Our target was a group 1 glycosyl transferase from Oscillatoriophycideae.

Target sequence: MSRIDPKKGLNFLIEATEKLLKKGIKFHLVLAGSNPQDPVYEEKIKQQINDSSLAKYTTITGFVQGDLKIGLLQDADMFILPSYYENFGIAVAEAMATGTPVIISEGVYIWPDVKNYDAGWVTTLDVDALTQAIETAILSPEIREERGKKAYQLVKDKYSWSAIAQQVIEAYHNLNN

Starting minibinder: QSPAARRAYEVRAALKALLGIPPDEDDPDDDYIVLHPNLPKLGNTAFSRWMRKNYPEAFEAAQ

The two are predicted to dock like this:
């Protein structure tokens, strides 16, 4: 489940994908989530999309969870999170667990792991950088597939129960030394 | 459950435990954005069936 919130950088995504449409690049954008605590901002985003060239290429589903969320992530060609700040990025890890490559900003805590594993694309928070990353991902299906496999490997190596348990063990050793 | 779904559920549970987030509580960093350059290629997941049922017009634009 995702929350439509100003910290998620949706303005960068909307502008980036509008630029791609102007270049004649085809795609469909699925925005899943809602923000009942800030309905004014949610409506602003919906209106911005409906008033743009994105309107017929975007589906805004509202809140999805459980098997719907996992299917959304699994069916996607890429998962995009251009946030100003994410404490960890659990949804990014969930997407990677389904074999879906990711496009994230340096505001997402796990971005060094994504970069080091080549599990997707890591960008600065600006429209041109995000546009370039999305364009490359759309136009390079073999790279997307390869990076999706590497995203799954990252999850196995670092975000599995056994990997998490090992990180805790290492932390105890460092504190006792 | 598919193998992909099992992995995603396990990853979510493991990370919530690491971060001290209760198992039944929403993750404060829950996120949502996916991009699909060709909707007609959607697989046979609960989501793909739900999309075809609820948003058939999205598939018209992709064709």
């Amino acid at each position: 489940m995702s929350r439509i919130d100003p910290k998620k950088g949706l303005n960068f995504l909307i502008e980036a994908t509008e630029k791609l449409l102007k270049k004649g690049i085809k795609f469909h954008l699925v925005l899943a989530g809602s923000n009942p605590q800030d309905p004014v901002y949610e409506e602003k985003i919906k209106q911005q999309i409906n008033d743009s060239s994105l309107a017929k290429y975007t589906t805004i589903t509202g809140f999805v969870q459980g098997d719907l969320k996992i299917g959304l992530l699994q069916d996607a060609d890429m998962f995009i999170l251009p946030s100003y700040y994410e404490n960890f990025g659990i949804a990014v890890a969930e997407a990677m667990a389904t074999g879906t490559p990711v496009i994230i900003s340096e505001g997402v805590y796990i971005w060094p792991d994504v970069k080091n594993y080549d599990a997707g694309w890591v960008t600065t928070l600006d429209v041109d950088a995000l546009t370039q990353a999305i364009e490359t991902a759309i136009l390079s299906p073999e790279i997307r597939e390869e990076r999706g496999k590497k995203a799954y490997q990252l999850v196995k190596d670092k975000y599995s129960w056994s990997a998490i348990a090992q990180q805790v063990i290492e932390a105890y050793h460092n504190l006792n030394n | 459950q598919s193998p992909a779904a099992r992995r995603a559920y396990e990853v979510r549970a493991a990370l919530k435990a690491l971060l001290g987030i209760p198992p039944d509580e929403d993750d404060p960093d829950d996120d949502y954005i996916v991009l699909h350059p060709n909707l007609p290629k959607l697989g046979n997941t609960a989501f793909s069936r739900w999309m075809r049922k609820n948003y058939p017009e999205a598939f018209e634009a992709a064709q």

Every structure and binding effect here was computed rather than measured, so take each as a prediction.

The first mutant changed binder Asp31 to Leu, at a loop position that only grazed target Met1, Ser2 and Lys8. In the models, this appeared to boost binding greatly, and the mutant became our best design so far, the incumbent. Leucine settled against target Lys8 and Leu10, while binder Tyr32 gained a backbone hydrogen bond to target Ala32. Trading a charge for a hydrophobic side chain probably helped seat the adjoining strand.

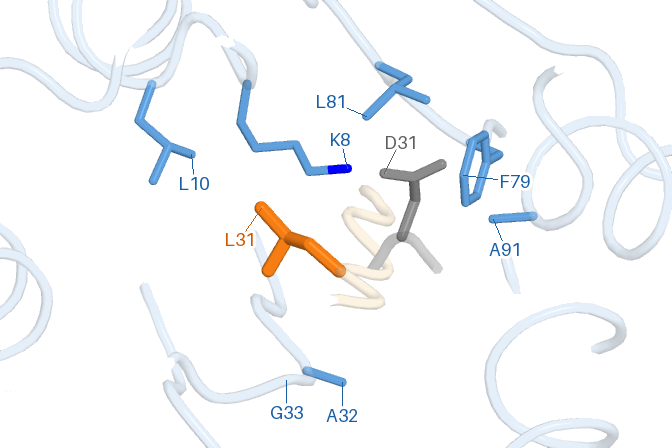
Asp31 to Leu near target Lys8 and Leu10, with the old side chain gray, the new one orange and target residues blue. In every panel, a dashed line is a polar contact in that particular model; the text follows the consensus of the predictions, so the two can differ.

The next mutant combined Tyr9 to Arg, Asp26 to Pro and Leu31 to Gly. On the target, the tyrosine had hydrogen-bonded to Asp67 and touched Ile70, the aspartate had brushed Phe63 and Gln65, and the leucine had met Lys8 and Leu10. Relative to the incumbent, the set was predicted to be highly detrimental, and it was discarded. Arginine scarcely reached target Asp67, proline found no lasting partner, and glycine gave up the leucine's packing. That loss was a plausible cause, though it was not isolated.

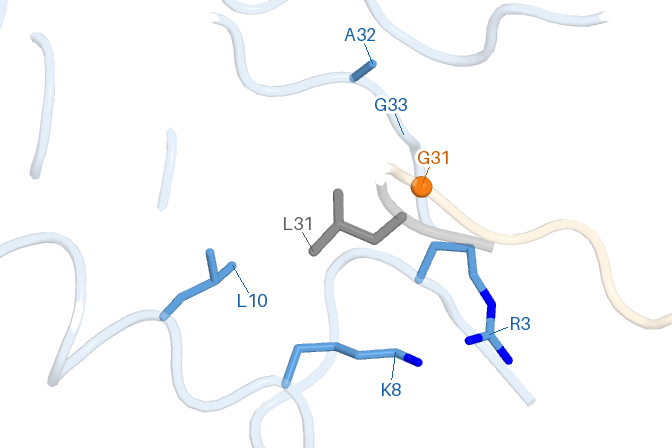
Leu31 to Gly, with target Arg3, Lys8, Leu10 and Ala32.

Then came Leu19 to Tyr, Leu39 to Gln and Leu42 to Phe. The first leucine had rested on target Phe88 and Ile90, the second on target His28, the third on target Asp75. Predicted binding stayed about level, so the incumbent stood. Tyrosine kept only target Phe88, and the other two replacements largely let go. New backbone hydrogen bonds from binder Pro28 and Asn38 may have compensated.

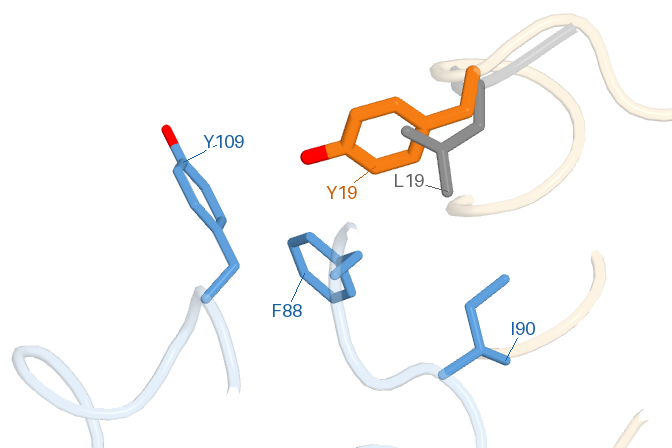
Leu19 to Tyr beside target Phe88 and Ile90.

His36 to Arg altered a binder strand residue that paired its backbone with target His28 and lay against target Asp75 and Ala76. Under this mutation, modelled binding was far worse, and histidine stayed. Arginine preserved the backbone pairing but lost the packing, and binder Leu42 also left target Asp75. Despite the nearby acid, a compact ring apparently fitted better than a long, positive side chain.

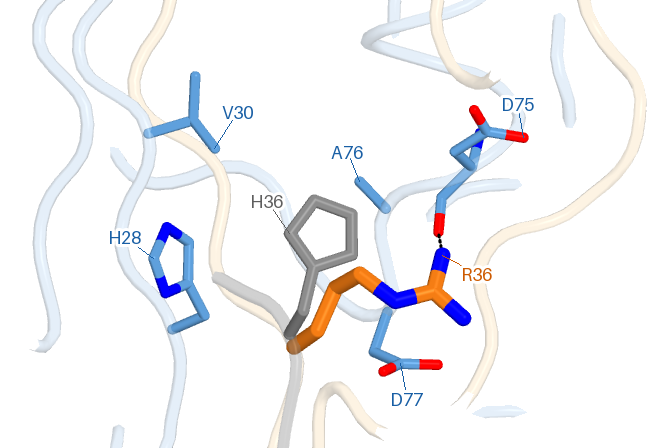
His36 to Arg among target His28, Asp75 and Ala76.

Another mutant joined Ile33 to Met, Tyr55 to Phe and Ala58 to Gln. The strand isoleucine had contacted target Leu13 and Ile80, the tyrosine had covered target Thr59 and Thr61, and the alanine had skimmed target His28 and Thr59. By computation, the trio appeared to compromise binding, and it was dropped. Yet methionine added target Leu10, Leu31 and Leu81, phenylalanine held the same threonines, and glutamine hydrogen-bonded to the backbone of target Thr58. Binder Tyr32, Leu35 and Pro37 each lost some packing, but the contacts gave no clear explanation.

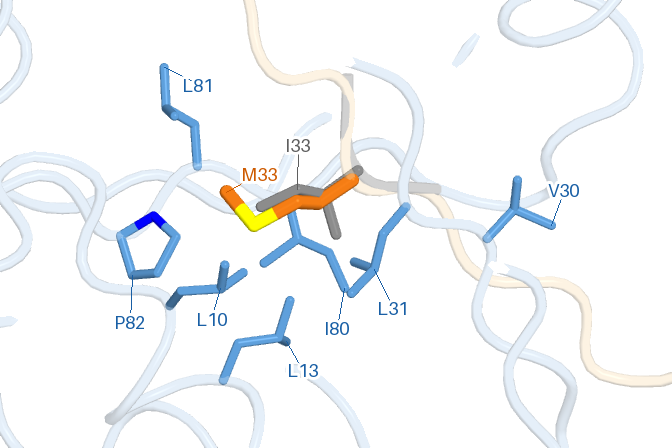
Ile33 to Met, with target Leu10, Leu13, Leu31 and Ile80.

Leu42 to Phe was then tried alone, replacing the loop leucine that leaned on target Asp75. It was predicted to be roughly neutral against the incumbent and was not kept. The ring made only glancing contact with target Val30 and Asp75, suggesting that close packing here mattered little.

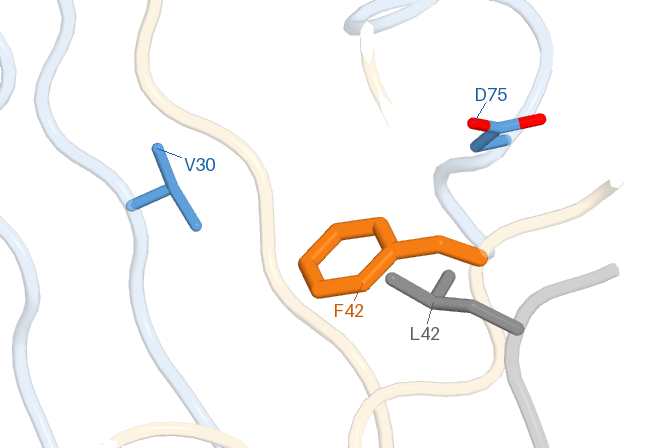
Leu42 to Phe near target Val30 and Asp75.

In the binder's second helix, Trp50 to Tyr swapped a ring that sat on target Thr61 and Leu68. Computed binding held about steady, leaving the incumbent in place. Tyrosine reached the same partners, so the smaller aromatic seemed sufficient.

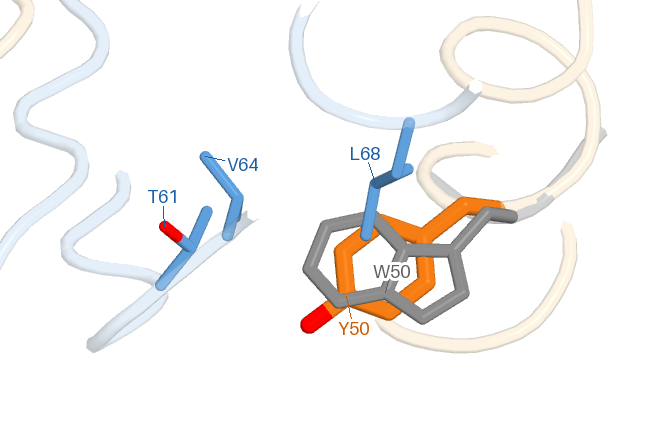
Trp50 to Tyr, with target Thr61, Val64 and Leu68.

Back in the strand came Val34 to Tyr. Valine had paired its backbone with target Val30 and nestled among that residue, Leu72, Ala76 and Phe79. With tyrosine, predicted binding was much worse, and the mutant was rejected. The binder adopted a different pose, with the ring against target Phe27, Met78 and Ile138 and the backbone paired to target Asp77. The original pocket probably could not accommodate so large a side chain with a polar tip.

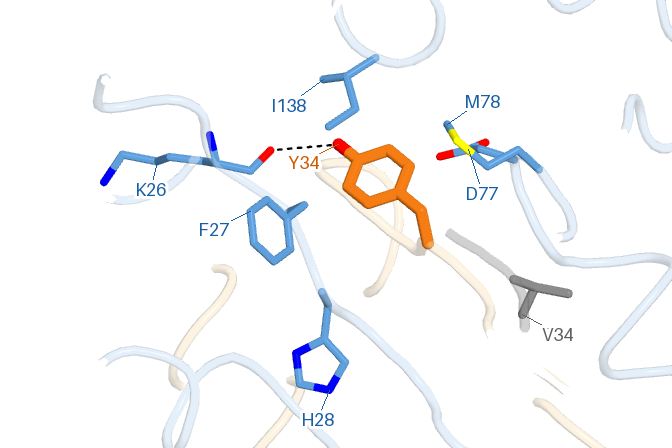
Val34 to Tyr near target Phe27, Asp77, Met78 and Ile138, with the old binder laid onto the new pose.

Pro37 to Val fell just past the strand, where proline touched target Asp77 and Ile138. In the models this appeared to improve binding, making it the new incumbent. Valine retained those contacts and added a hydrogen bond from its backbone to target Asp77. Proline lacks an amide hydrogen, so supplying one likely explained the gain.

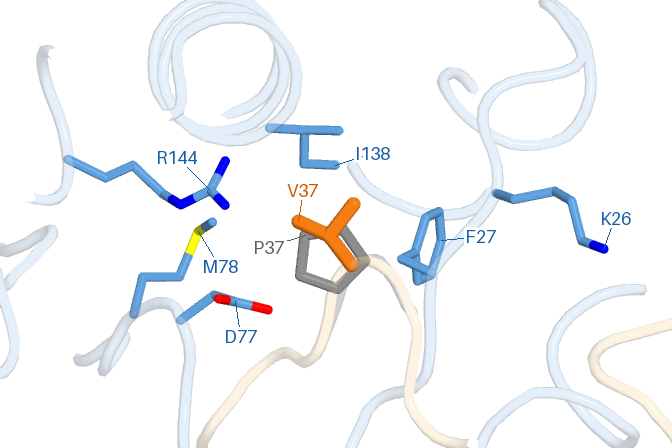
Pro37 to Val beside target Asp77 and Ile138.

Next, Ala14 to Ile, Val34 to Phe and Phe47 to Lys arrived together. The alanine had faced target Trp161, the valine had filled its pocket by target Val30, and the phenylalanine had spanned target Gly71, Leu72 and Asp75. The combination was expected to be severely detrimental relative to the incumbent and was set aside. Binder Ile14 and Phe34 both widened their contacts, whereas Lys47 kept only target Asp75. Crowding, lost hydrophobic cover, or both could have been responsible.

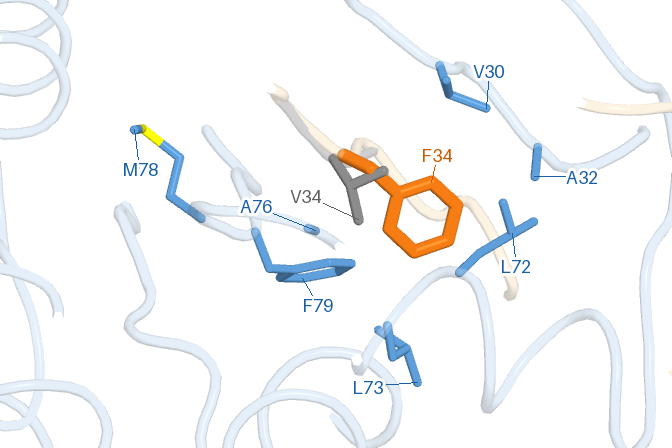
Val34 to Phe among target Val30, Leu72, Leu73 and Phe79.

Val34 to Gln revisited the same valine, enclosed by target Val30, Leu72, Ala76 and Phe79. Modelled binding dropped, so valine remained. Glutamine maintained the backbone pairing but no longer packed against target Val30 or Phe79. A polar amide presumably suited this greasy pocket poorly, and taken together, the variants pointed to a small hydrophobic residue here.

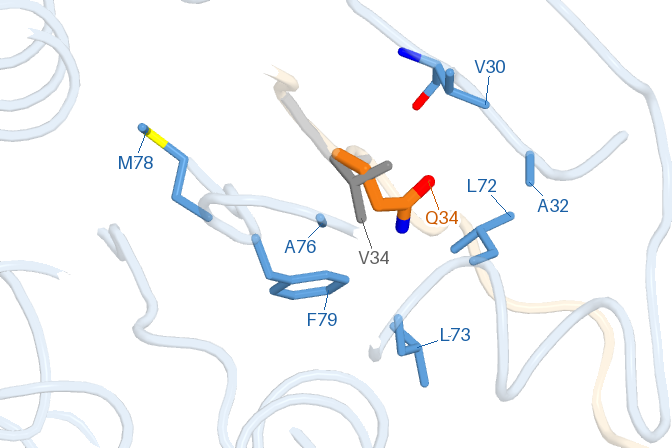
Val34 to Gln, with target Val30, Leu72, Ala76 and Phe79.

The following mutant carried Arg7 to Leu, Tyr9 to Arg and Trp50 to Tyr. Binder Arg7 had hydrogen-bonded to the backbone of target Ala97 and touched target Tyr152. The old tyrosine had engaged target Gly66, Asp67 and Ile70, and the tryptophan target Thr61 and Leu68. Under these mutations, predicted binding was better, and all three entered the incumbent. Leucine tucked against target Ala97, Tyr152 and Val155, the new arginine formed a salt bridge with target Asp67, and binder Tyr50 kept the tryptophan's partners. Since Trp50 to Tyr had looked neutral alone, the first helix was the likelier source, though neither of its mutations could be credited separately.

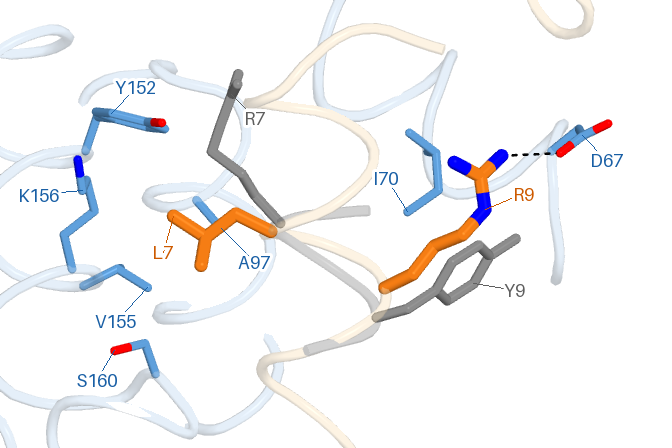
Arg7 to Leu and Tyr9 to Arg, with target Asp67, Ile70, Ala97, Tyr152 and Val155.

Leu35 to Ile changed a strand residue surrounded by target Phe27, Leu29, Met78, Ile80 and Ile138. The mutation appeared about neutral in the predictions and was not adopted. Isoleucine lost target Ile138 but preserved the rest, including backbone pairing with target Asp77 and Met78, which was probably enough.

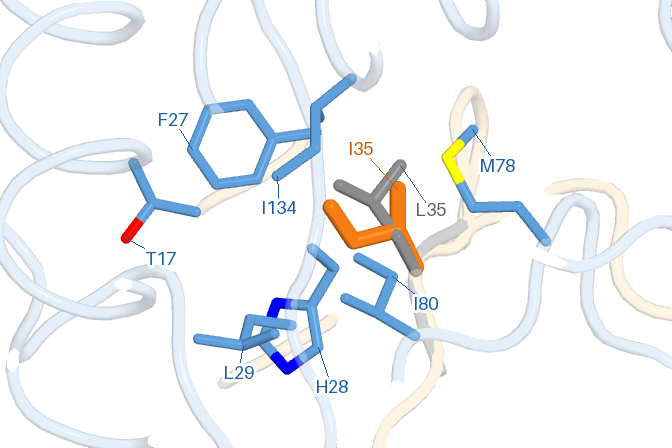
Leu35 to Ile among target Phe27, Leu29, Met78 and Ile80.

Ala46 to Ser added a hydroxyl where the second helix met target Asp67. Compared with the incumbent, it was computed to be essentially neutral, and alanine stayed. Serine had no consistent target partner, suggesting that this position contributed little.

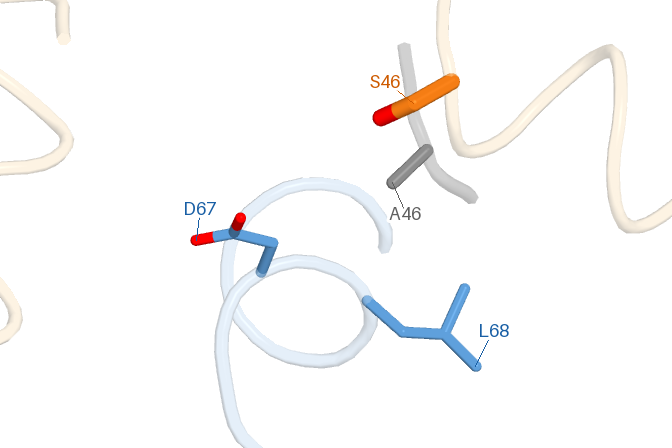
Ala46 to Ser near target Asp67 and Leu68.

Pro28 to Ala replaced a loop proline with no persistent hold on the target. Expected binding stayed roughly level, and the incumbent was unchanged. Alanine merely brushed target Ser34 and Phe63, so there was apparently little to gain or lose.

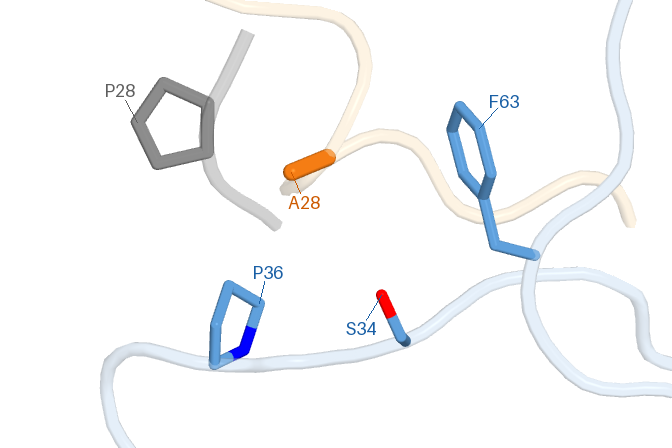
Pro28 to Ala near target Ser34 and Phe63, with the old binder laid onto the new pose.

Ala8 to Arg, Val11 to Asn and Gln63 to Glu made up another mutant. The alanine had lightly touched target Ile70, Glu94, Ala97 and Thr98, the valine had sat among target Ala93, Glu94, Val155 and Tyr159, and the glutamine's backbone had hydrogen-bonded to target Lys26. With this set, modelled binding was far worse, and it was not retained. Arginine lay against target Ile70 and Ala97, asparagine shifted to target Ser160 and Trp161, and glutamate disengaged. Binder Arg9 also lost its salt bridge. Added bulk and polarity may have unseated the first helix, but no single mutation could be blamed.

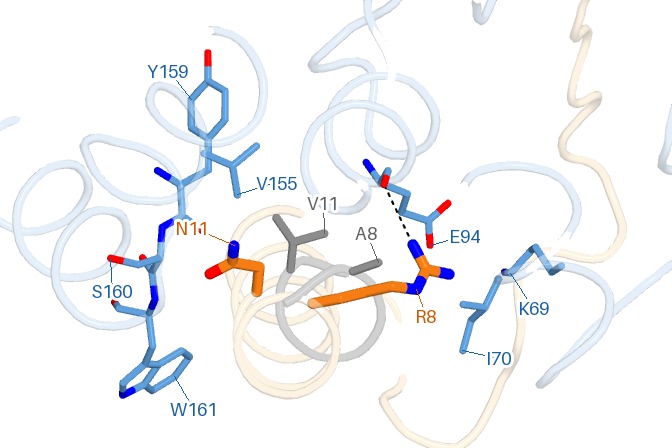
Val11 to Asn and Ala8 to Arg, with target Ile70, Glu94, Val155, Ser160 and Trp161.

The best design overall therefore carried Arg7 to Leu, Tyr9 to Arg, Asp31 to Leu, Pro37 to Val and Trp50 to Tyr. It was predicted to bind far better than the starting design, with a confidently modelled interface.

Final sequence: QSPAARLAREVRAALKALLGIPPDEDDPDDLYIVLHVNLPKLGNTAFSRYMRKNYPEAFEAAQ

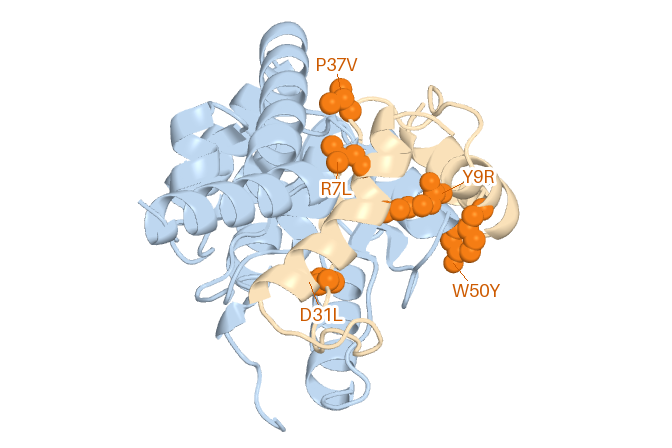
The whole final complex, with the target pale blue, the binder pale orange and side chains that differ from the start as orange spheres.

So what did this target want? The predictions favored a binder strand, Tyr32 through His36, that paired its backbone with the target and filled the neighboring pockets with well-sized side chains. That meant valine at 34, leucine or isoleucine at 35, and histidine over arginine at 36. At the strand's ends, they favored hydrophobic leucine at 31 and, at 37, a residue such as valine whose backbone could donate a hydrogen bond.

In the binder's first helix, the favored design placed hydrophobic residues at 7, 11 and 15, with Arg9 and Arg12 opposite target Asp67 and Glu94. Its second helix presented aromatics at 47 and 50, the latter accepting tryptophan or tyrosine. Binder positions 28, 42 and 46 tolerated the replacements tried.

The predictions argued against bulky or polar residues at 34 and against aspartate at 31. Less certainly, because those mutations came in groups, they also disfavored glycine at 31, lysine at 47, and bulk or polarity at 8 and 11.